# Tuning a minibinder against a bacterial ABM domain

The target was a bacterial ABM domain-containing protein: MIVVAGNIFIPAEKRAACLEATATLQQATRDKEPGCLAYVFGADPCRDDVIAVYELWETPPDLAAHFLHPNYTNMRAKLGEMGITGADVKKYRVDAVAPVYNSDQIATVDF

The starting binder was a 65-residue miniprotein: SLDWSKVFKTEEERRLIREILSRQAAELGMTAEELVAAYRALAGPDVSDEELLQFFRRRLEAALQ

Computed backbone of the complex, before any changes:
Amino acid sequence: MIVVAGNIFIPAEKRAACLEATATLQQATRDKEPGCLAYVFGADPCRDDVIAVYELWETPPDLAAHFLHPNYTNMRAKLGEMGITGADVKKYRVDAVAPVYNSDQIATVDF
Amino acid sequence: SLDWSKVFKTEEERRLIREILSRQAAELGMTAEELVAAYRALAGPDVSDEELLQFFRRRLEAALQ
């Protein structure tokens, strides 16, 4: 299981158009790509020049398939066209997953 | 290469996964062998042959739905 998460930077006046222009590609990634468990590029409510990125992929080969998929190529191209200025997006190898709330509805940090 | 018979037990299954990979490879402008090599390279050195074969099995199963 791999998490892909971070930030994409864009001039504040271009962000809304960028998110609108990529919405169909984001939906297609979710709908068509096996092993895509989450895929969202959305507006950071506290930083108007930031697009927050969250992706979840079931296995490393699933993410590898995404990097070979037209949705990925077209998404990169569209983000560049819409005027992104940089990115700080990382991948995280997951060794454990647990709910934030336990069976008693208490938030814990244990797994 | 991969020992496809470990996961694809029938000739029909082997034929179907070959067709799926050939179609995807053609869309990307490469051979099926190049596509399999690309999957391995992108997935990284810690992914075993069995894990990669199970991934291709899931691709076949998804295509049959």

The site comprised the target's helical residues P60, P61, D62, A64, A65, F67 and L68, together with loop residues P34, G35, E58 and T59. From the binder's helix 2, A38, Y39, L42 and A43 covered a nonpolar strip running from the target's P61 to L68, and V47 reached P60 and P61 from the following loop. Helix 3 contributed L52, F55 and R58.

However plausible they seem, all structures and binding effects here were computed, not measured. Each variant was built on the best design so far, called the reference, and compared with it.

## 1. Y39F, F55L and R59K

Together, Y39F, F55L and R59K lowered predicted binding, and no reliable complex emerged. The binder's Y39 had rested against the target's A64, A65 and L68, and its F55 against P61, D62 and A65, while its R59 only grazed the site. Losing a hydroxyl at 39 or an aromatic ring at 55 might have mattered, but the effects could not be separated.

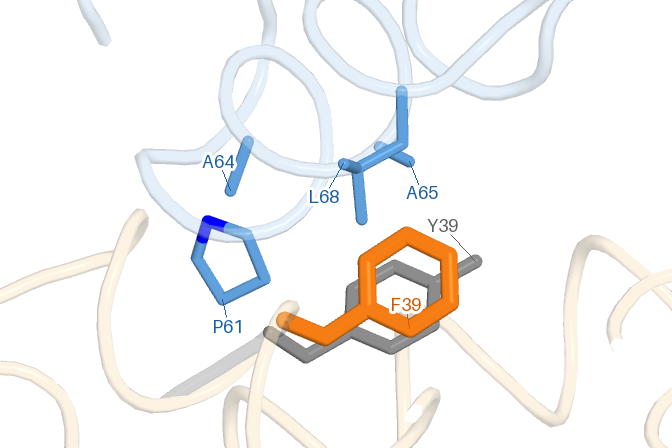
Y39F beside target residues P61, A64, A65 and L68, with the old side chain gray, the new one orange and the target's residues blue. The close-ups each come from a single predicted structure, whose polar contacts are dashed; the discussion ignores those that don't recur across predictions.

## 2. L28V, A38W and F55M

Carrying L28V, A38W and F55M, the modelled complex appeared less stable than the reference, and its arrangement was uncertain. The binder's A38 lay against the target's L68, which L28 in helix 1 also brushed. Tryptophan may have been too large for an alanine's place, although the shorter side chain at 28 and the loss of the ring at 55 were also possible causes.

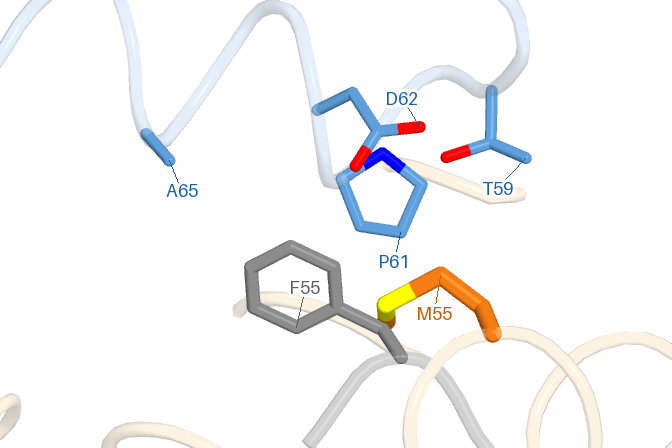
F55M with target residues T59, P61, D62 and A65.

## 3. Q54A

Q54A left predicted binding about where it was. Neither glutamine nor alanine at this helix 3 position made lasting contact with the target, so trimming the side chain had little to disturb. The reference was kept.

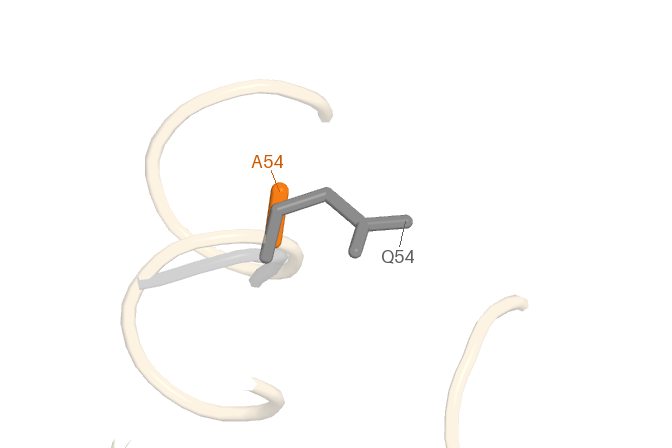
Q54A, with no target residue near enough to draw.

## 4. Y39W

Y39W was expected to weaken binding. The tyrosine had fitted against the target's A64, A65 and L68, whereas the tryptophan variant could not be placed with confidence. My guess is that the larger indole was hard to accommodate so close to the target helix.

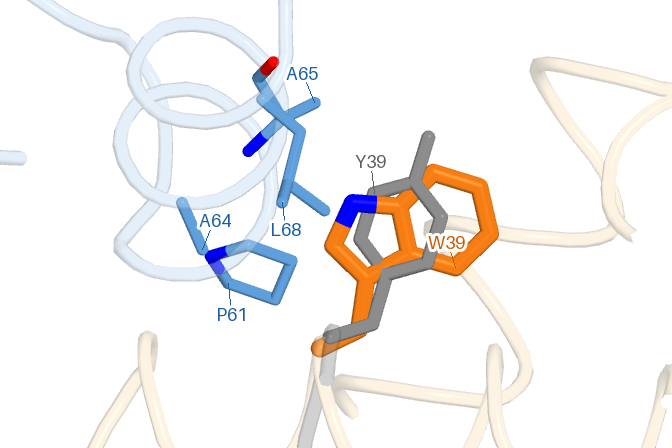
Y39W with target residues P61, A64, A65 and L68.

## 5. R59Q

The R59Q variant was predicted to engage the target less strongly than the reference, and its binding mode was unresolved. The binder's R59 had only skimmed the target's P34 and A65, which hardly explained the loss. Its long, charged side chain may have helped near the acidic part of the site.

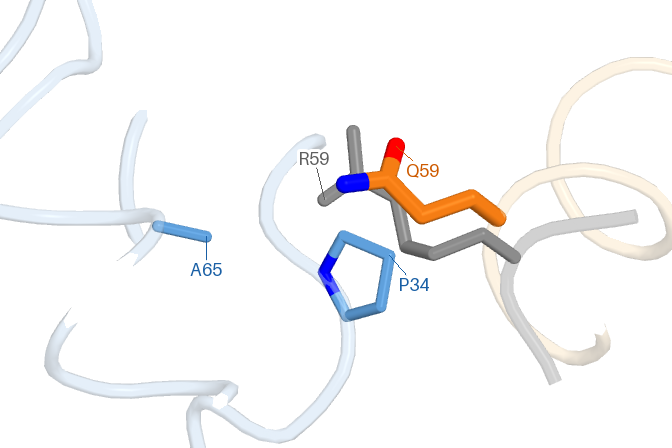
R59Q with target residues P34 and A65.

## 6. L42F, L52Y and F55L

Predicted binding decreased with L42F, L52Y and F55L. The binder's L42 had nestled against the target's A64, F67 and L68, while L52 and F55 both met P61. Enlarging two side chains and shrinking a third probably spoiled the fit, though no dependable structure was obtained to show where.

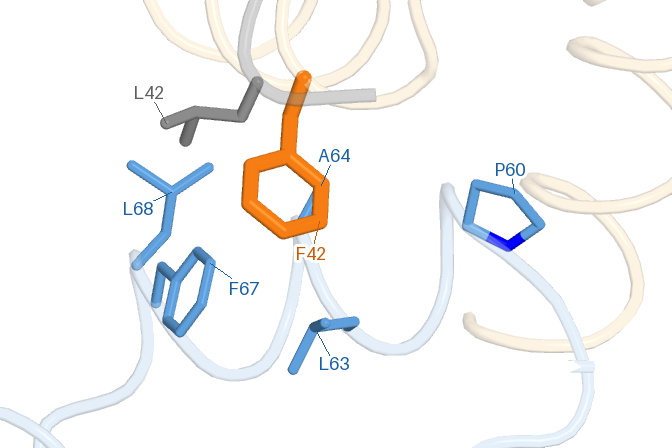
L42F, superimposed on the earlier design's pose, with target residues P60, L63, A64, F67 and L68.

## 7. L52M, R58T and R59I

With L52M, R58T and R59I, the computed complex looked less stable and had no well-defined arrangement. The binder's R58 had hydrogen-bonded to the target's T59 and formed a salt bridge with D62. Threonine is too short and lacks the charge to replace it, but the binder's R59 was lost as well, and L52 was altered beside the target's P61.

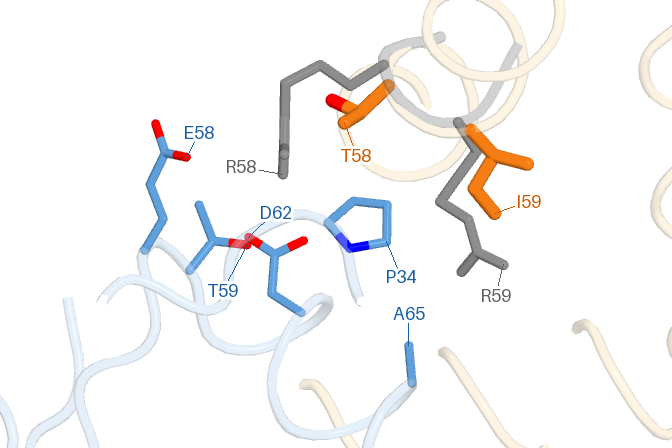
R58T and R59I, superimposed on the earlier design's pose, with target residues P34, E58, T59, D62 and A65.

## 8. A32P, Y39H and F55M

A32P, Y39H and F55M shifted predicted binding strongly in the favorable direction, and this variant became the reference. The binder's H39 kept the contacts with the target's A65 and L68 but gave up A64, while M55 met P61, D62 and A65 as the phenylalanine had. Elsewhere, Q24 in helix 1 gained a hydrogen bond to the backbone of the target's L68.

A smaller ring and a flexible methionine may have let the binder settle more snugly. The binder's P32 made no steady target contact, but proline often suits the start of a helix and may have steadied helix 2. No mutation could be credited alone, and F55M had also been present in variant 2.

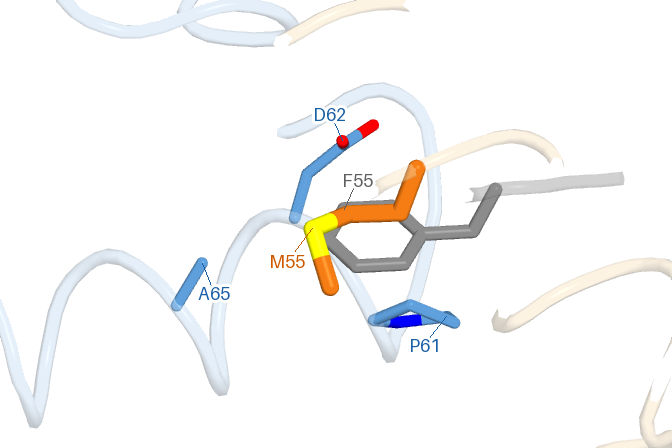
F55M with target residues P61, D62 and A65.

## 9. R58K

R58K was expected to strengthen binding, and it was carried into the new reference. Like the arginine, the lysine lay against the target's P34 and paired with D62. It gave up the hydrogen bond to the target's T59 but added a salt bridge to the target's E58, while the binder's M55 lost touch with D62. Lysine's compact charged tip seemed better placed between the carboxylates.

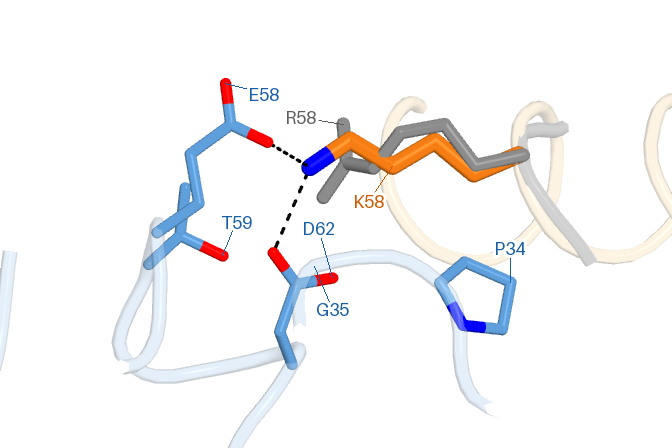
R58K with target residues P34, G35, E58, T59 and D62.

## 10. E51S, L52W and K58L

The variant with E51S, L52W and K58L was modelled as engaging the target far less strongly, and it found no convincing position. The binder's E51 and L52 had only brushed the target's P61, whereas K58 had bridged the target's E58 and D62. Leucine cannot form those salt bridges, a likely cost, though the bulky tryptophan or the loss of the glutamate could have contributed.

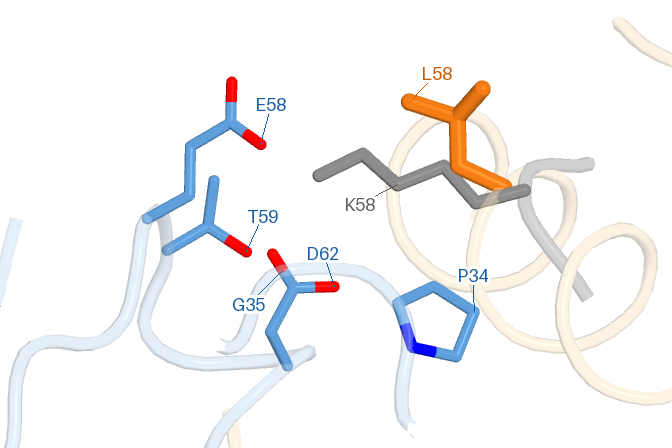
K58L, superimposed on the earlier design's pose, with target residues P34, G35, E58, T59 and D62.

## 11. I17L, L42F and A43G

I17L, L42F and A43G brought a large drop in predicted binding and left the complex ill-defined. The binder's I17, in helix 1, had no steady target contact, but L42 met the target's A64, F67 and L68, and A43 met P61. Phenylalanine may have crowded that surface, while glycine removed a contacting methyl group and could have loosened helix 2.

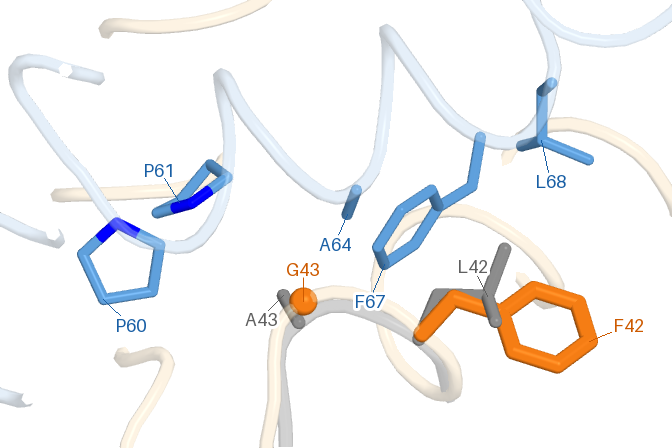
L42F and A43G, superimposed on the earlier design's pose, with target residues P60, P61, A64, F67 and L68.

## 12. M30K and Q54A

Carrying M30K and Q54A, the modelled complex appeared more stable, and both mutations passed into the reference. Neither position held a steady contact with the target before or after, although the binder's M55 regained its contact with the target's D62. The effect was presumably indirect, perhaps from making the loop at 30 more polar. Q54A had been neutral alone, but in a different background, so M30K could not be given sole credit.

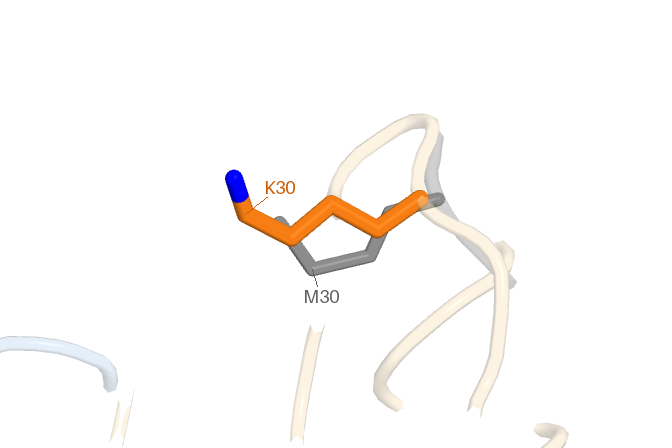
M30K, with no target residue near enough to draw.

## 13. E51Y

E51Y shifted predicted binding sharply in the unfavorable direction. The tyrosine made fuller contact with the target's P61 than the glutamate had, yet the binder's Q24 lost its hydrogen bond to the backbone of the target's L68. A ring at one end of the interface may have nudged the binder out of place at the other.

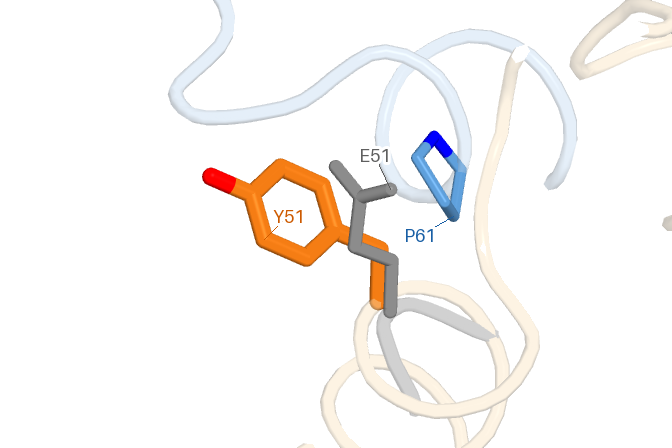
E51Y with target residue P61.

## 14. E51H

E51H was expected to weaken binding greatly. Histidine, like glutamate, only grazed the target's P61, and the hydrogen bond from the binder's Q24 to the target's L68 disappeared again. Closer contact with P61 therefore could not explain both results at 51. Losing the negative charge or introducing a ring would fit both.

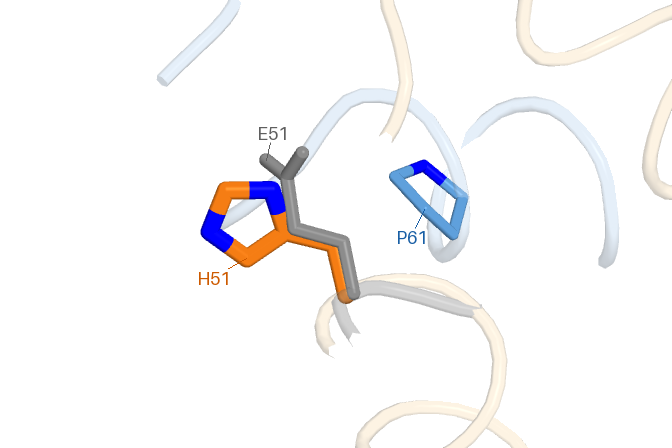
E51H with target residue P61.

## 15. L42F

The L42F variant was predicted to engage the target much less strongly than the reference. Leucine had fitted against the target's A64, F67 and L68, but phenylalanine yielded no trustworthy complex. The rigid ring was probably too large for this spot. Now isolated, the mutation looked sufficient to account for variant 11 and may have hurt variant 6.

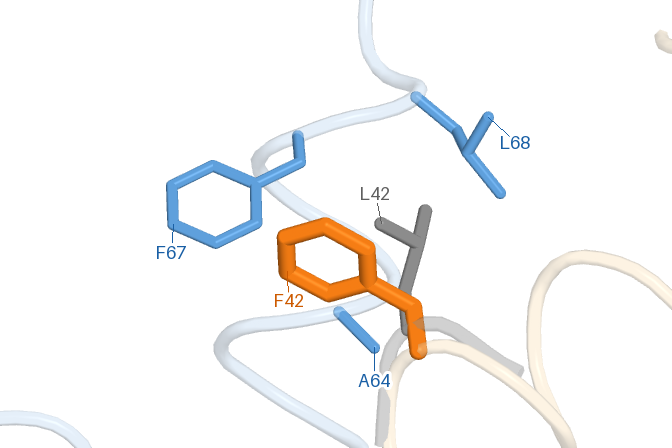
L42F, superimposed on the earlier design's pose, with target residues A64, F67 and L68.

## 16. L28R, L52Q and K58Y

Predicted binding fell steeply with L28R, L52Q and K58Y, and the binder's placement became uncertain. Polar side chains replaced leucines that had lightly touched the target's L68 and P61, and tyrosine removed the charge that had paired with the target's E58 and D62. Any of these changes could have contributed.

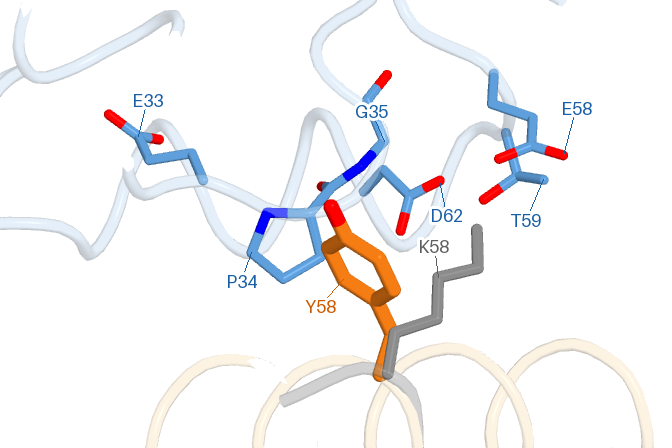
K58Y, superimposed on the earlier design's pose, with target residues E33, P34, G35, E58, T59 and D62.

## 17. L42I and M55D

With L42I and M55D, the computed complex looked far less stable, and its geometry was unreliable. Isoleucine branches closer to the backbone than leucine and may have fitted the target's A64, F67 and L68 poorly. Aspartate put a negative charge where methionine had met the target's P61, A65 and acidic D62, so repulsion was also plausible.

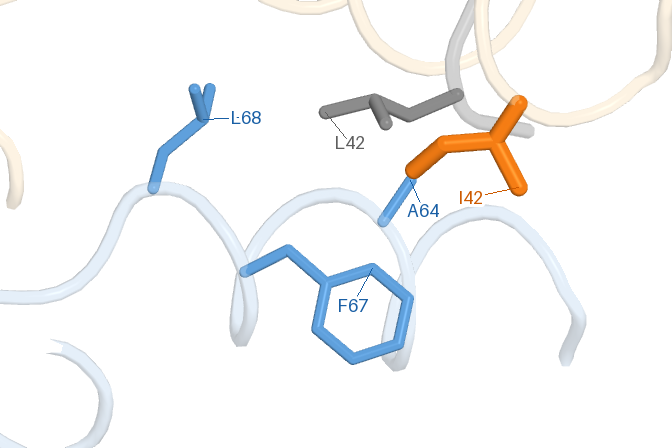
L42I with target residues A64, F67 and L68.

## 18. K58F

K58F moved predicted binding far below that of the reference, with no credible bound arrangement. Phenylalanine might in principle lie against the target's P34, but it could not replace the lysine's salt bridges to the target's E58 and D62. Together with the threonine, leucine and tyrosine variants, this single mutation suggested a need for positive charge here.

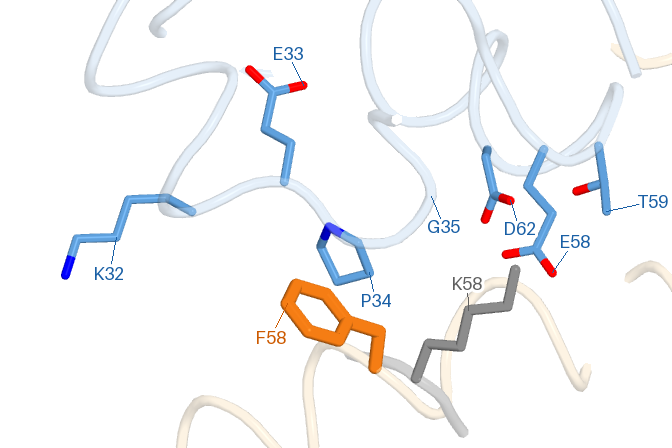
K58F, superimposed on the earlier design's pose, with target residues K32, E33, P34, G35, E58, T59 and D62.

## What this target wants from a binder

The best design was variant 12, which carried M30K, A32P, Y39H, Q54A, F55M and R58K. Its interface was modelled with confidence, and its predicted binding was far better than that of the starting binder.

Its sequence was: SLDWSKVFKTEEERRLIREILSRQAAELGKTPEELVAAHRALAGPDVSDEELLAMFRKRLEAALQ

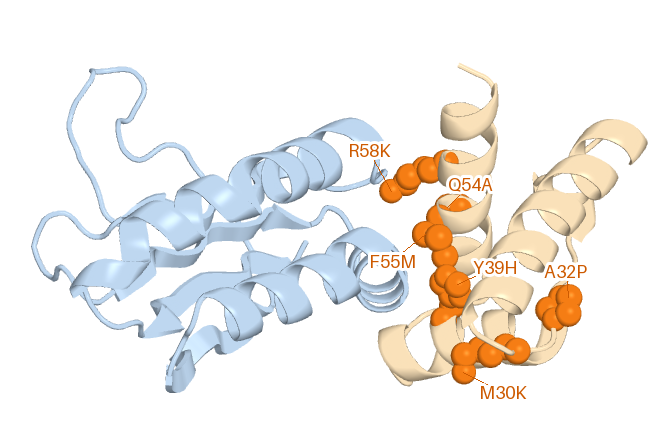
The whole final complex, with the target pale blue, the binder pale orange and the side chains that differ from the start shown as orange spheres.

The predictions favored modestly sized side chains along the target's nonpolar strip. The binder's L42 lay against the target's A64, F67 and L68, flanked by A38 against L68 and by A43 and V47 against P61. Histidine at 39 and methionine at 55 completed the cover, although their benefit was seen only together and alongside A32P.

Polar contacts held the edges. The binder's Q24 hydrogen-bonded to the backbone of the target's L68, and at the other side the predictions favored a long, positively charged residue at binder position 58, with lysine ahead of arginine for pairing with the target's E58 and D62.

They also favored keeping the binder's E51 and R59, despite their slight contacts. The clearest things to avoid were extra bulk at 39 or 42, a ring at 51 and an uncharged side chain at 58, with an acidic residue at 55 also suspect.